Q: Which part of the target does this nanobody cover? The target is a DUF4258 domain-containing protein from Mclasvirinae, and the sequences are these.
Target: MLYRITHHKHLHGDEYAIDGRTVHENLSERAAIRQLQQIAISYTAGGWTTRIDGYVLTASIKGGAIKTLYRVYAQD
Starting nanobody: QVQLQESGGGLVQAGGSLRLSCAASGSISSISDMTWYRQAPGKQREWVATMLDSGRIKYASSVEGRFTLSRDNAKNTVYLQMNSLKPEDTAVYYCNLEYGTRAYWGQGTQVTVSS

Structure prediction before any mutation:
């Protein structure tokens, strides 16, 4: 089973991604989760608050209404 | 290796206008998600406006109708045109670029609006 990671942005409380794009693909599940963790480290170093919940990374700026998401999906 | 440089800040009277620039340089092929934040002394950082990779633009309600984002792809630069400025707009303005899987900040530019 191969996995991909997609990037999304949620603006002002929108539930779903406004612009989604693939940033990694053809990963094993373990590699995808490791990559999600590396992305979180990079955003945290840049001053973002990050949280990983399963297959989803959320990054936000304190007090901001905008969120960045990275999601792991199984490939067909 | 991406660097951001804000410019265009300054002192202006209420009702005036300023245009801020955020120029990206280094290993970058195009502008992607570019966001302006601002921070006034003693306050939390506040979202101002975002230009998404697709070209879609969103504004905070406090600035909508007064501020306009635009970009010059040849220069990898995003502009924030600020019209009808109010003293409440006084802050350091920061640009943020999300490119690839990383986020980059500029150093900020001061905007001061006198009454």
């Amino acid at each position: 089973m191969l996995y991909r990671i997609t990037h999304h942005k949620h603006l002002h409380g929108d539930e779903y991604a406004i612009d989604g794009r693939t940033v990694h693909e053809n990963l094993s599940e373990r590699a995808a989760i490791r990559q999600l963790q590396q992305i979180a480290i990079s955003y945290t170093a840049g001053g973002w608050t990050t949280r990983i919940d399963g297959y989803v990374l959320t990054a936000s700026i304190k007090g901001g209404a905008i969120k960045t998401l990275y999601r792991v999906y199984a490939q067909d | 290796q991406v660097q951001l440089q804000e410019s265009g800040g300054g002192l202006v009277q209420a009702g005036g206008s300023l245009r801020l620039s955020c120029a990206a340089s280094g290993s970058i092929s195009s502008i992607s998600d570019m966001t302006w934040y601002r921070q006034a002394p003693g306050k939390q950082r506040e979202w101002v406006a975002t230009m998404l990779d697709s070209g879609r633009i969103k504004y905070a309600s406090s600035v909508e109708g007064r501020f306009t984002l635009s970009r010059d792809n040849a220069k990898n630069t995003v502009y924030l045109q600020m019209n009808s400025l109010k003293p409440e707009d006084t802050a350091v303005y920061y640009c943020n670029l999300e490119y690839g899987t990383r986020a980059y900040w500029g150093q900020g530019t001061q905007v001061t609006v006198s009454s």

A: It covers a mixed surface, greasy in places and positively charged in others. Numbering is sequential along each chain. The target offers K9, L11, I18, V23 and T68 from its strands and loops, I39 and Y43 from a helix, and W48, I61, K62, A65 and I66 from further loops. On the binder, CDR3 reaches the middle: E98 forms a salt bridge with target K9 and hydrogen bonds to Y43 and T68, T101 rests against V23 and I39, and A103 sits on Y43 and W48. CDR1 adds D33, also paired with K9. CDR2 lies over L11, I18 and I66, while framework residues Y37, W47 and W105 cover I61, A65 and I66. Structures and binding changes alike are computed: they reflect how a structure prediction model rates each variant's interface, and nothing here is measured.

Q: Take the starting design as the reference. How does the A103S substitution, in CDR3, alter the interaction between the binder and the target?

A: The interaction is predicted to be enhanced. A103 only rests against target residues Y43 and W48. S103 keeps both contacts and adds a hydrogen bond to W48. The likely reason is that serine's small hydroxyl brings polarity without much bulk. The reference now carries S103.

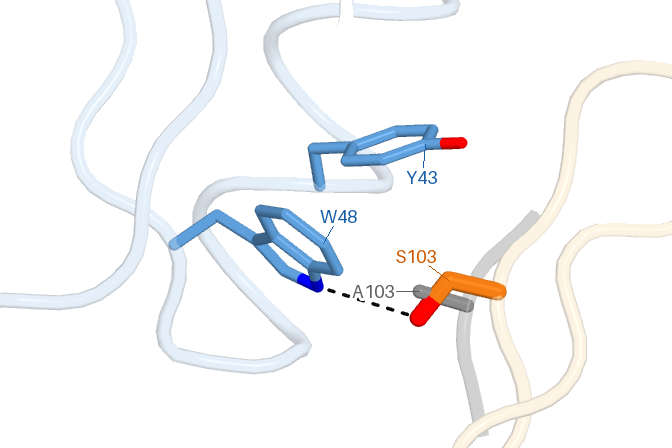
Close-up of A103S with target residues Y43 and W48; the old side chain is gray, the new one orange and the target's residues blue. Dashes in these pictures mark polar contacts in a single prediction; the discussion ignores those that don't recur across predictions.

Q: With respect to the target, is the N96Q, T101S mutant, changed twice in CDR3, predicted to improve on the reference?

A: No, it is a predicted step backward. Residue 96 grazes target W48 before and after. T101 lies against V23, I39 and Y70, whereas S101 touches H24 and I39 and hydrogen-bonds to H24. Serine lacks threonine's methyl group, which may explain the thinner greasy contact. D33 also ends up near target D19, a like charge. The two substitutions come together, so neither can be blamed alone.

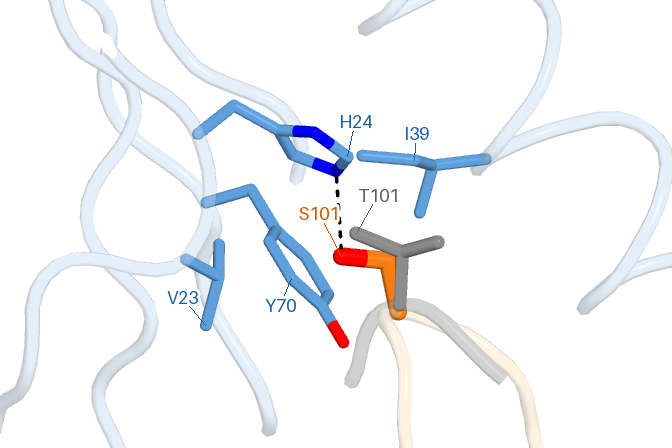
Close-up of T101S with target residues V23, H24, I39 and Y70.

Q: Should R102M, also in CDR3, be considered a gain-of-binding variant?

A: No, predicted binding is neutral. R102 makes only slight contact with target residues S42, Y43 and Y70, and M102 does the same. Swapping a charged side chain for an uncharged one probably matters little where so little is touched. The backbone hydrogen bond from E98 to target R21 disappears, yet the prediction hardly moves. The reference keeps R102.

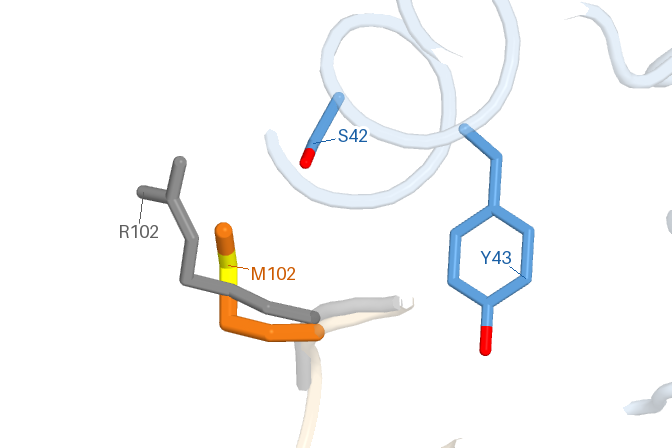
Close-up of R102M with target residues S42 and Y43.

Q: How does G100R, in the same loop, alter the interaction?

A: The interaction is predicted to be diminished. G100 has no side chain to offer, but its backbone hydrogen-bonds to target R21. R100 holds no steady contact with the target. The backbone bond from E98 to R21 goes too, as does Y37's contact with I61. Those losses are the probable reason, and G100 stays in the reference.

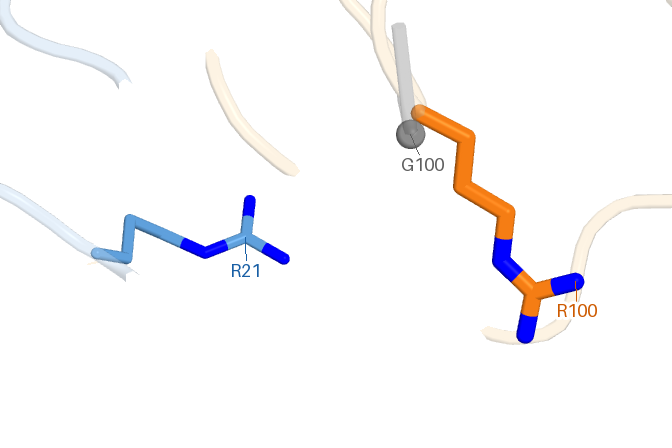
Close-up of G100R with target residue R21.

Q: Is the S54T, E98R mutant, with one change in CDR2 and one in CDR3, predicted to be an improvement on the reference?

A: No, it is predicted to be a large step backward. S54 only grazes target D19. E98 does far more: it pairs with K9, hydrogen-bonds to H7, Y43 and T68, and lies against Y43, W48 and T68. The model cannot place the mutant reliably, so its new contacts are unknown. Reversing the charge beside positively charged K9 is a plausible cause, though S54T is not tested separately here.

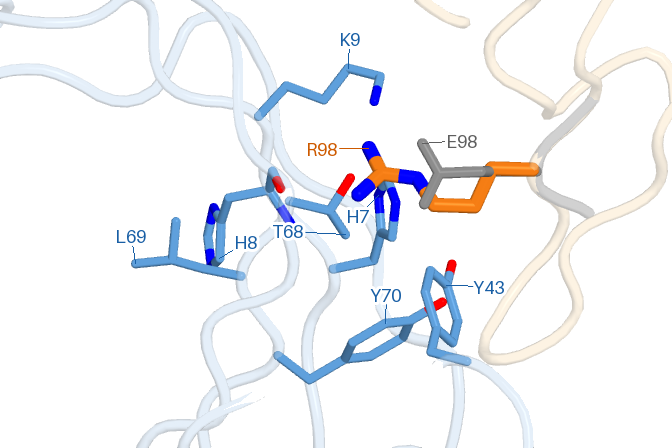
Close-up of E98R, the variant laid onto the earlier design's pose, with target residues H7, H8, K9, Y43, T68, L69 and Y70.

Q: Should T35F, in CDR1, be considered a gain-of-binding variant?

A: No, it is predicted to lose binding heavily. T35 has only a light touch on target K9, so the old contacts don't explain so large a drop. The model gives no dependable placement for F35 either. One possible reason is size: phenylalanine is much bulkier than threonine, and the space may not admit it.

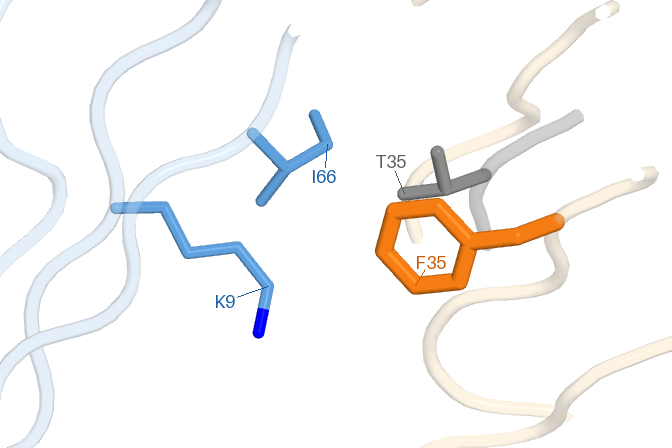
Close-up of T35F with target residues K9 and I66.

Q: How does G100S, a smaller change at the CDR3 glycine, alter the interaction?

A: The interaction is predicted to be diminished. The backbone hydrogen bond from G100 to target R21 is lost, and S100 finds no steady contact to replace it. E98 loses its own backbone bond to R21, and Y37 leaves I61. D53 gains a salt bridge with R21, which evidently doesn't make up the difference. As with G100R, the lost backbone bonds are the likeliest explanation.

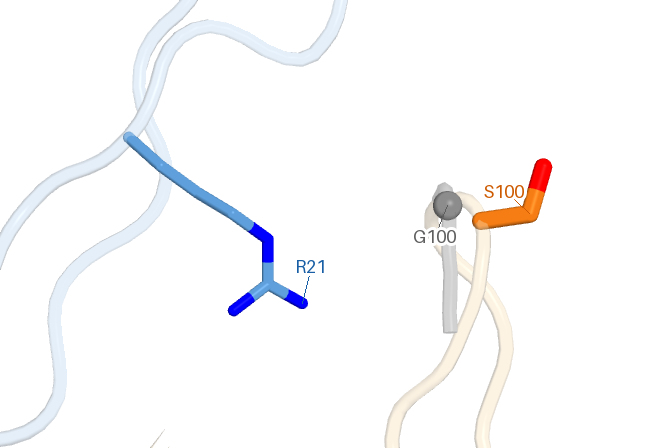
Close-up of G100S with target residue R21.

Q: Is the E98L, T101Y mutant predicted to be an improvement on the reference?

A: No, it is far worse by prediction. L98 lies against target residues W48 and I66 but gives up the salt bridge with K9 and the hydrogen bonds to H7, Y43 and T68. Y101 touches V23, H24 and I39, and its side chain hydrogen-bonds to the backbone of V23. The whole binder shifts, and Y37, Q44 and W47 lose contacts with I61, K62 and I66 respectively. Leucine cannot replace glutamate's charge, which may be much of the problem, but the pair isn't separated.

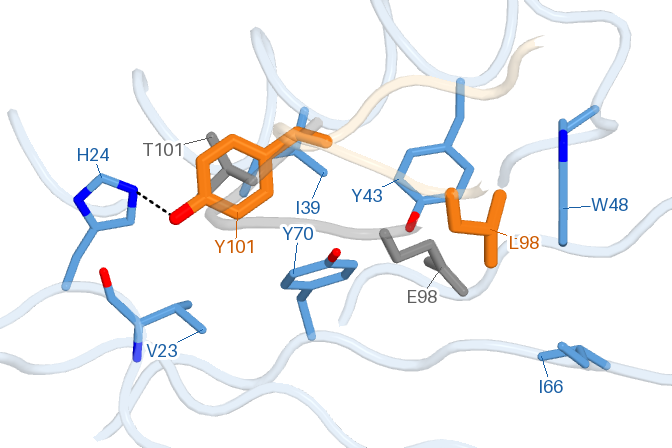
Close-up of E98L and T101Y with target residues V23, H24, I39, Y43, W48, I66 and Y70.

Q: Should T101W, a single substitution, be considered a gain-of-binding variant?

A: No, it is predicted to lose binding, and by a wide margin. T101 touches target residues V23, I39 and Y70, while W101 touches H24 and I39. The larger side chain therefore gains no broader contact. Tryptophan is probably too big for this spot. The backbone bond from E98 to R21 is missing as well.

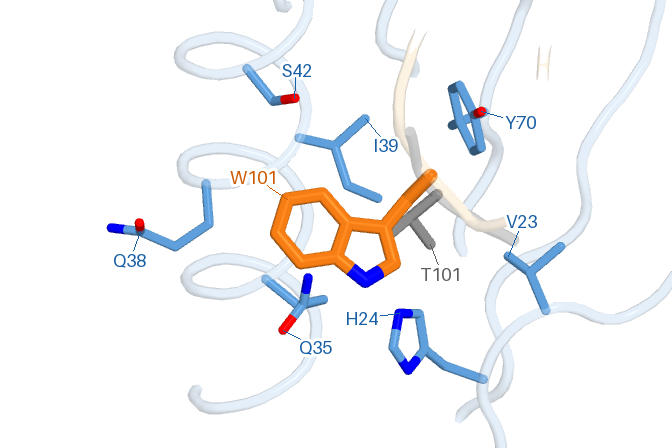
Close-up of T101W with target residues V23, H24, Q35, Q38, I39, S42 and Y70.

Q: How does E98H, on its own, alter the interaction?

A: The interaction is predicted to be diminished. H98 rests on target residues W48 and I66, but E98's salt bridge with K9 and its hydrogen bonds to H7, Y43 and T68 are gone. The binder shifts, bringing D33 onto I66 and T50 onto L11 while W47 leaves I66. Histidine lacks glutamate's negative charge, the likely reason it serves poorly beside K9.

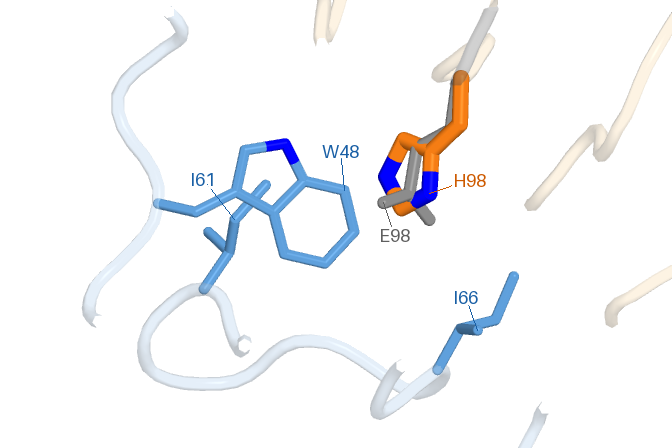
Close-up of E98H, the old binder laid onto the new pose, with target residues W48, I61 and I66.

Q: Is S54N, in CDR2, predicted to be an improvement on the reference?

A: No, the two are predicted to be roughly equal. S54 grazes target D19, and N54 hydrogen-bonds to Y16 instead. T50 and L52 pick up L11, and D53 gains a salt bridge with R21. Against that, E98 loses its bonds to H7 and to R21, and T101 loses Y70. Gains and losses seem to cancel, so S54 remains in the reference.

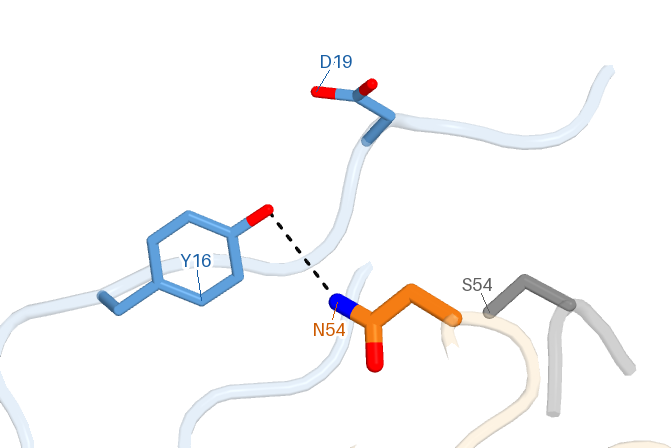
Close-up of S54N with target residues Y16 and D19.

Q: Should T35L, in CDR1, be considered a gain-of-binding variant?

A: No, the predicted loss of binding is large. L35 actually touches more of the target than T35 does, lying against K9 and I66. Elsewhere, E98 loses its contact with W48 and its backbone bond to R21. The extra bulk at position 35 may disturb the more valuable contacts of CDR3, a reading that also suits T35F.

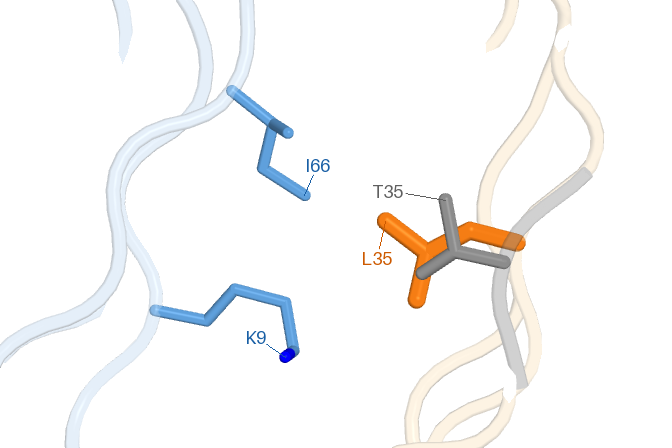
Close-up of T35L with target residues K9 and I66.

Q: How does I31D, in CDR1, alter the interaction?

A: The interaction is predicted to be enhanced. I31 has no steady contact with the target. D31 hydrogen-bonds to R21 through its backbone, and nearby D53 gains a salt bridge with the same arginine. T101 loses Y70. A negative charge close to positively charged R21 is a plausible benefit. The reference now carries D31 and S103.

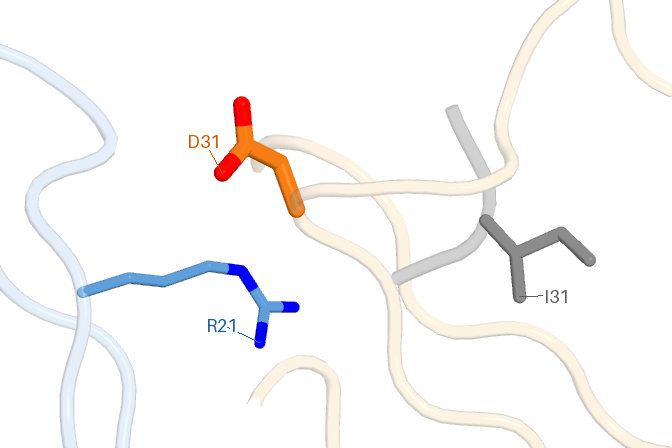
Close-up of I31D, the old binder laid onto the new pose, with target residue R21.

Q: Is the L52G, G100R mutant, changed in CDR2 and CDR3, predicted to be an improvement on this reference?

A: Yes, a predicted improvement. L52 lies against target residues K9, I18 and D19, and G52 keeps only a faint touch on I18. T50 now reaches I18 and K58 reaches A17, while D53 loses its salt bridge with R21. Position 100 hydrogen-bonds to Y70 through its backbone both before and after. Removing leucine's bulk may let its neighbors settle closer, but the contacts don't settle which substitution helps. G100R alone is predicted to be worse in the earlier reference, so its effect may depend on context. Both changes enter the reference, beside D31 and S103.

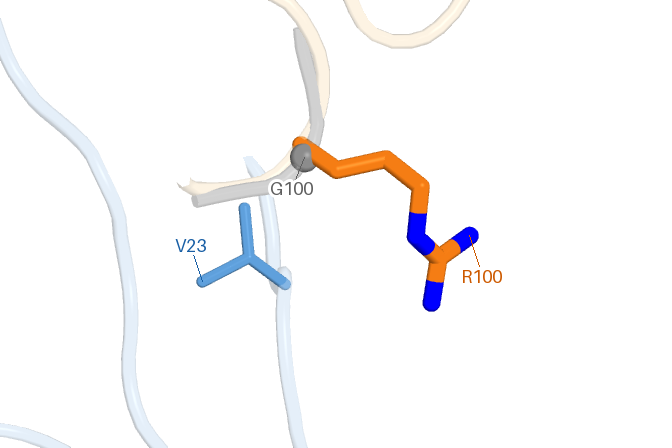
Close-up of G100R with target residue V23.

Q: Should the E98H, S103A mutant be considered a gain-of-binding variant?

A: No, it is predicted to lose binding severely. It removes E98's salt bridge with target K9 and its several hydrogen bonds, along with S103's hydrogen bond to W48. The model finds no trustworthy placement for the mutant. Losing both charge and polarity fits the result, but the shares of the two substitutions remain unknown.

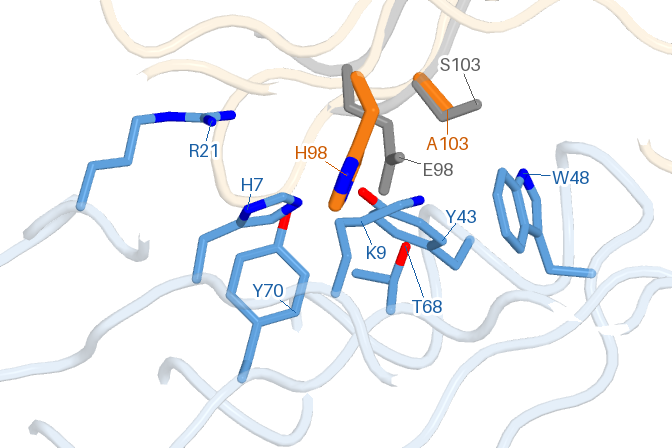
Close-up of E98H and S103A, the variant laid onto the earlier design's pose, with target residues H7, K9, R21, Y43, W48, T68 and Y70.

Q: How does R102P alter the interaction?

A: The interaction is predicted to be greatly diminished. R102 contributes little directly, and P102 even settles against target S42. But the binder shifts: T50 leaves I18 and I66, and S54 loses its hydrogen bond to D19. New salt bridges from D33 to K9 and D53 to R21 don't compensate. Proline stiffens a backbone, which may distort this loop. R102 stays.

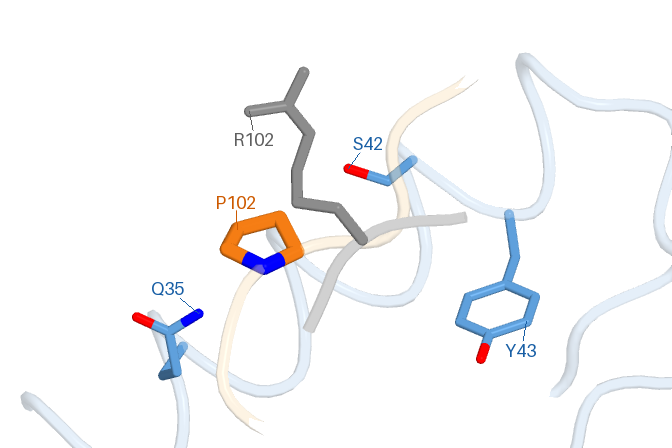
Close-up of R102P with target residues Q35, S42 and Y43.

Q: Is the E98A, R100G mutant predicted to be an improvement on the reference?

A: No, it is predicted to be a large step backward. A98 cannot supply the charge or hydrogen bonds that E98 gives to K9, H7, Y43 and T68 on the target, a likely cause. R100's known contact is a backbone bond to Y70. The mutant's placement is unreliable, and R100G is not isolated from E98A.

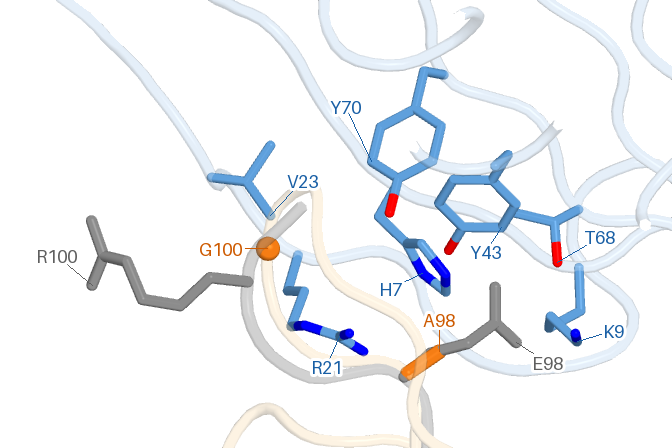
Close-up of E98A and R100G, the variant laid onto the earlier design's pose, with target residues H7, K9, R21, V23, Y43, T68 and Y70.

Q: Should the S32M, T50R mutant, changed in CDR1 and CDR2, be considered a gain-of-binding variant?

A: No, it is predicted to lose binding by a wide margin. S32 has a slight touch on target R21, and M32 has no steady contact. T50 lies against I18 and I66, and R50 merely brushes K9. D33 also loses its salt bridge with R21. Placing a positive charge near K9 while giving up greasy contact probably hurts, though the two substitutions aren't separated.

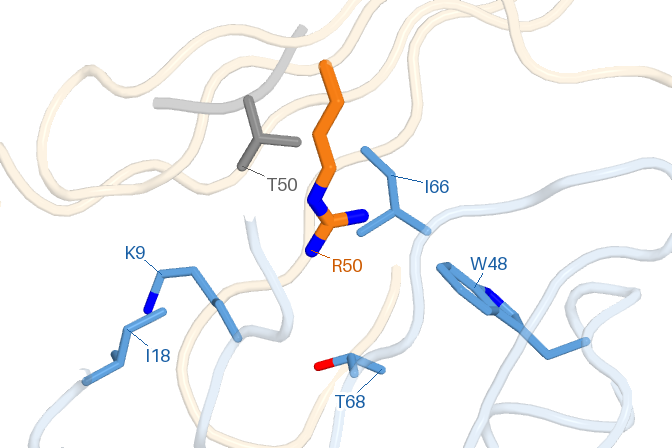
Close-up of T50R with target residues K9, I18, W48, I66 and T68.

Q: Which design is the overall best, and what does it carry?

A: It is the reference set by L52G, G100R. It carries I31D, L52G, G100R and A103S, and is predicted to bind far better than the starting design.
Final nanobody: QVQLQESGGGLVQAGGSLRLSCAASGSISSDSDMTWYRQAPGKQREWVATMGDSGRIKYASSVEGRFTLSRDNAKNTVYLQMNSLKPEDTAVYYCNLEYRTRSYWGQGTQVTVSS

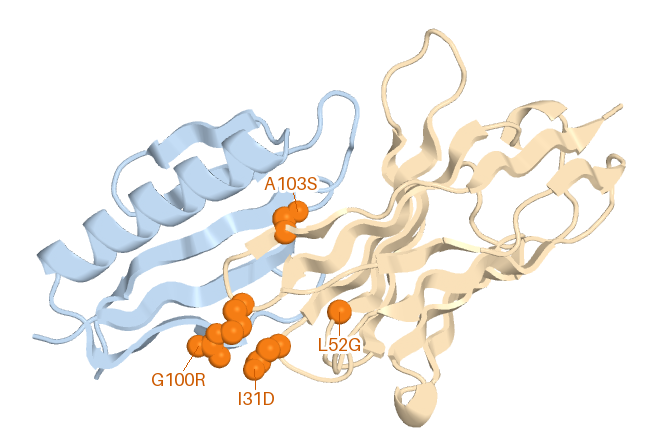
The whole final complex, with the target pale blue, the binder pale orange and the side chains that differ from the start shown as orange spheres.

Q: What, then, does this target want from a binder?

A: The predictions favor a negative charge at the center of CDR3. E98 serves target residues K9, H7, Y43 and T68 together, and every mutant that replaces it fares worse, though only E98H is tested alone. Around it, small side chains do best. Position 101 favors threonine against V23 and I39: tryptophan alone is far worse, and serine and tyrosine also fall short in paired mutants. Position 103 favors serine, which reaches W48 and Y43. Position 35 favors threonine, since phenylalanine and leucine both cost a great deal.

Near R21, an aspartate at position 31 is favored. In CDR2, T50 suits greasy I18 and I66, and an arginine there looks risky, with the doubt that S32M came with it. G52 and R100 are supported only as a pair; R100 alone does worse in an earlier reference. Position 102 tolerates methionine but not proline, and position 54 accepts serine or asparagine about equally. The framework residues Y37, R45, W47 and W105 cover I61, L11 and I66 in the final model, but no substitution tests them. Above all, the predictions advise against giving up E98's charge, crowding positions 35 and 101, or stiffening the loop at 102.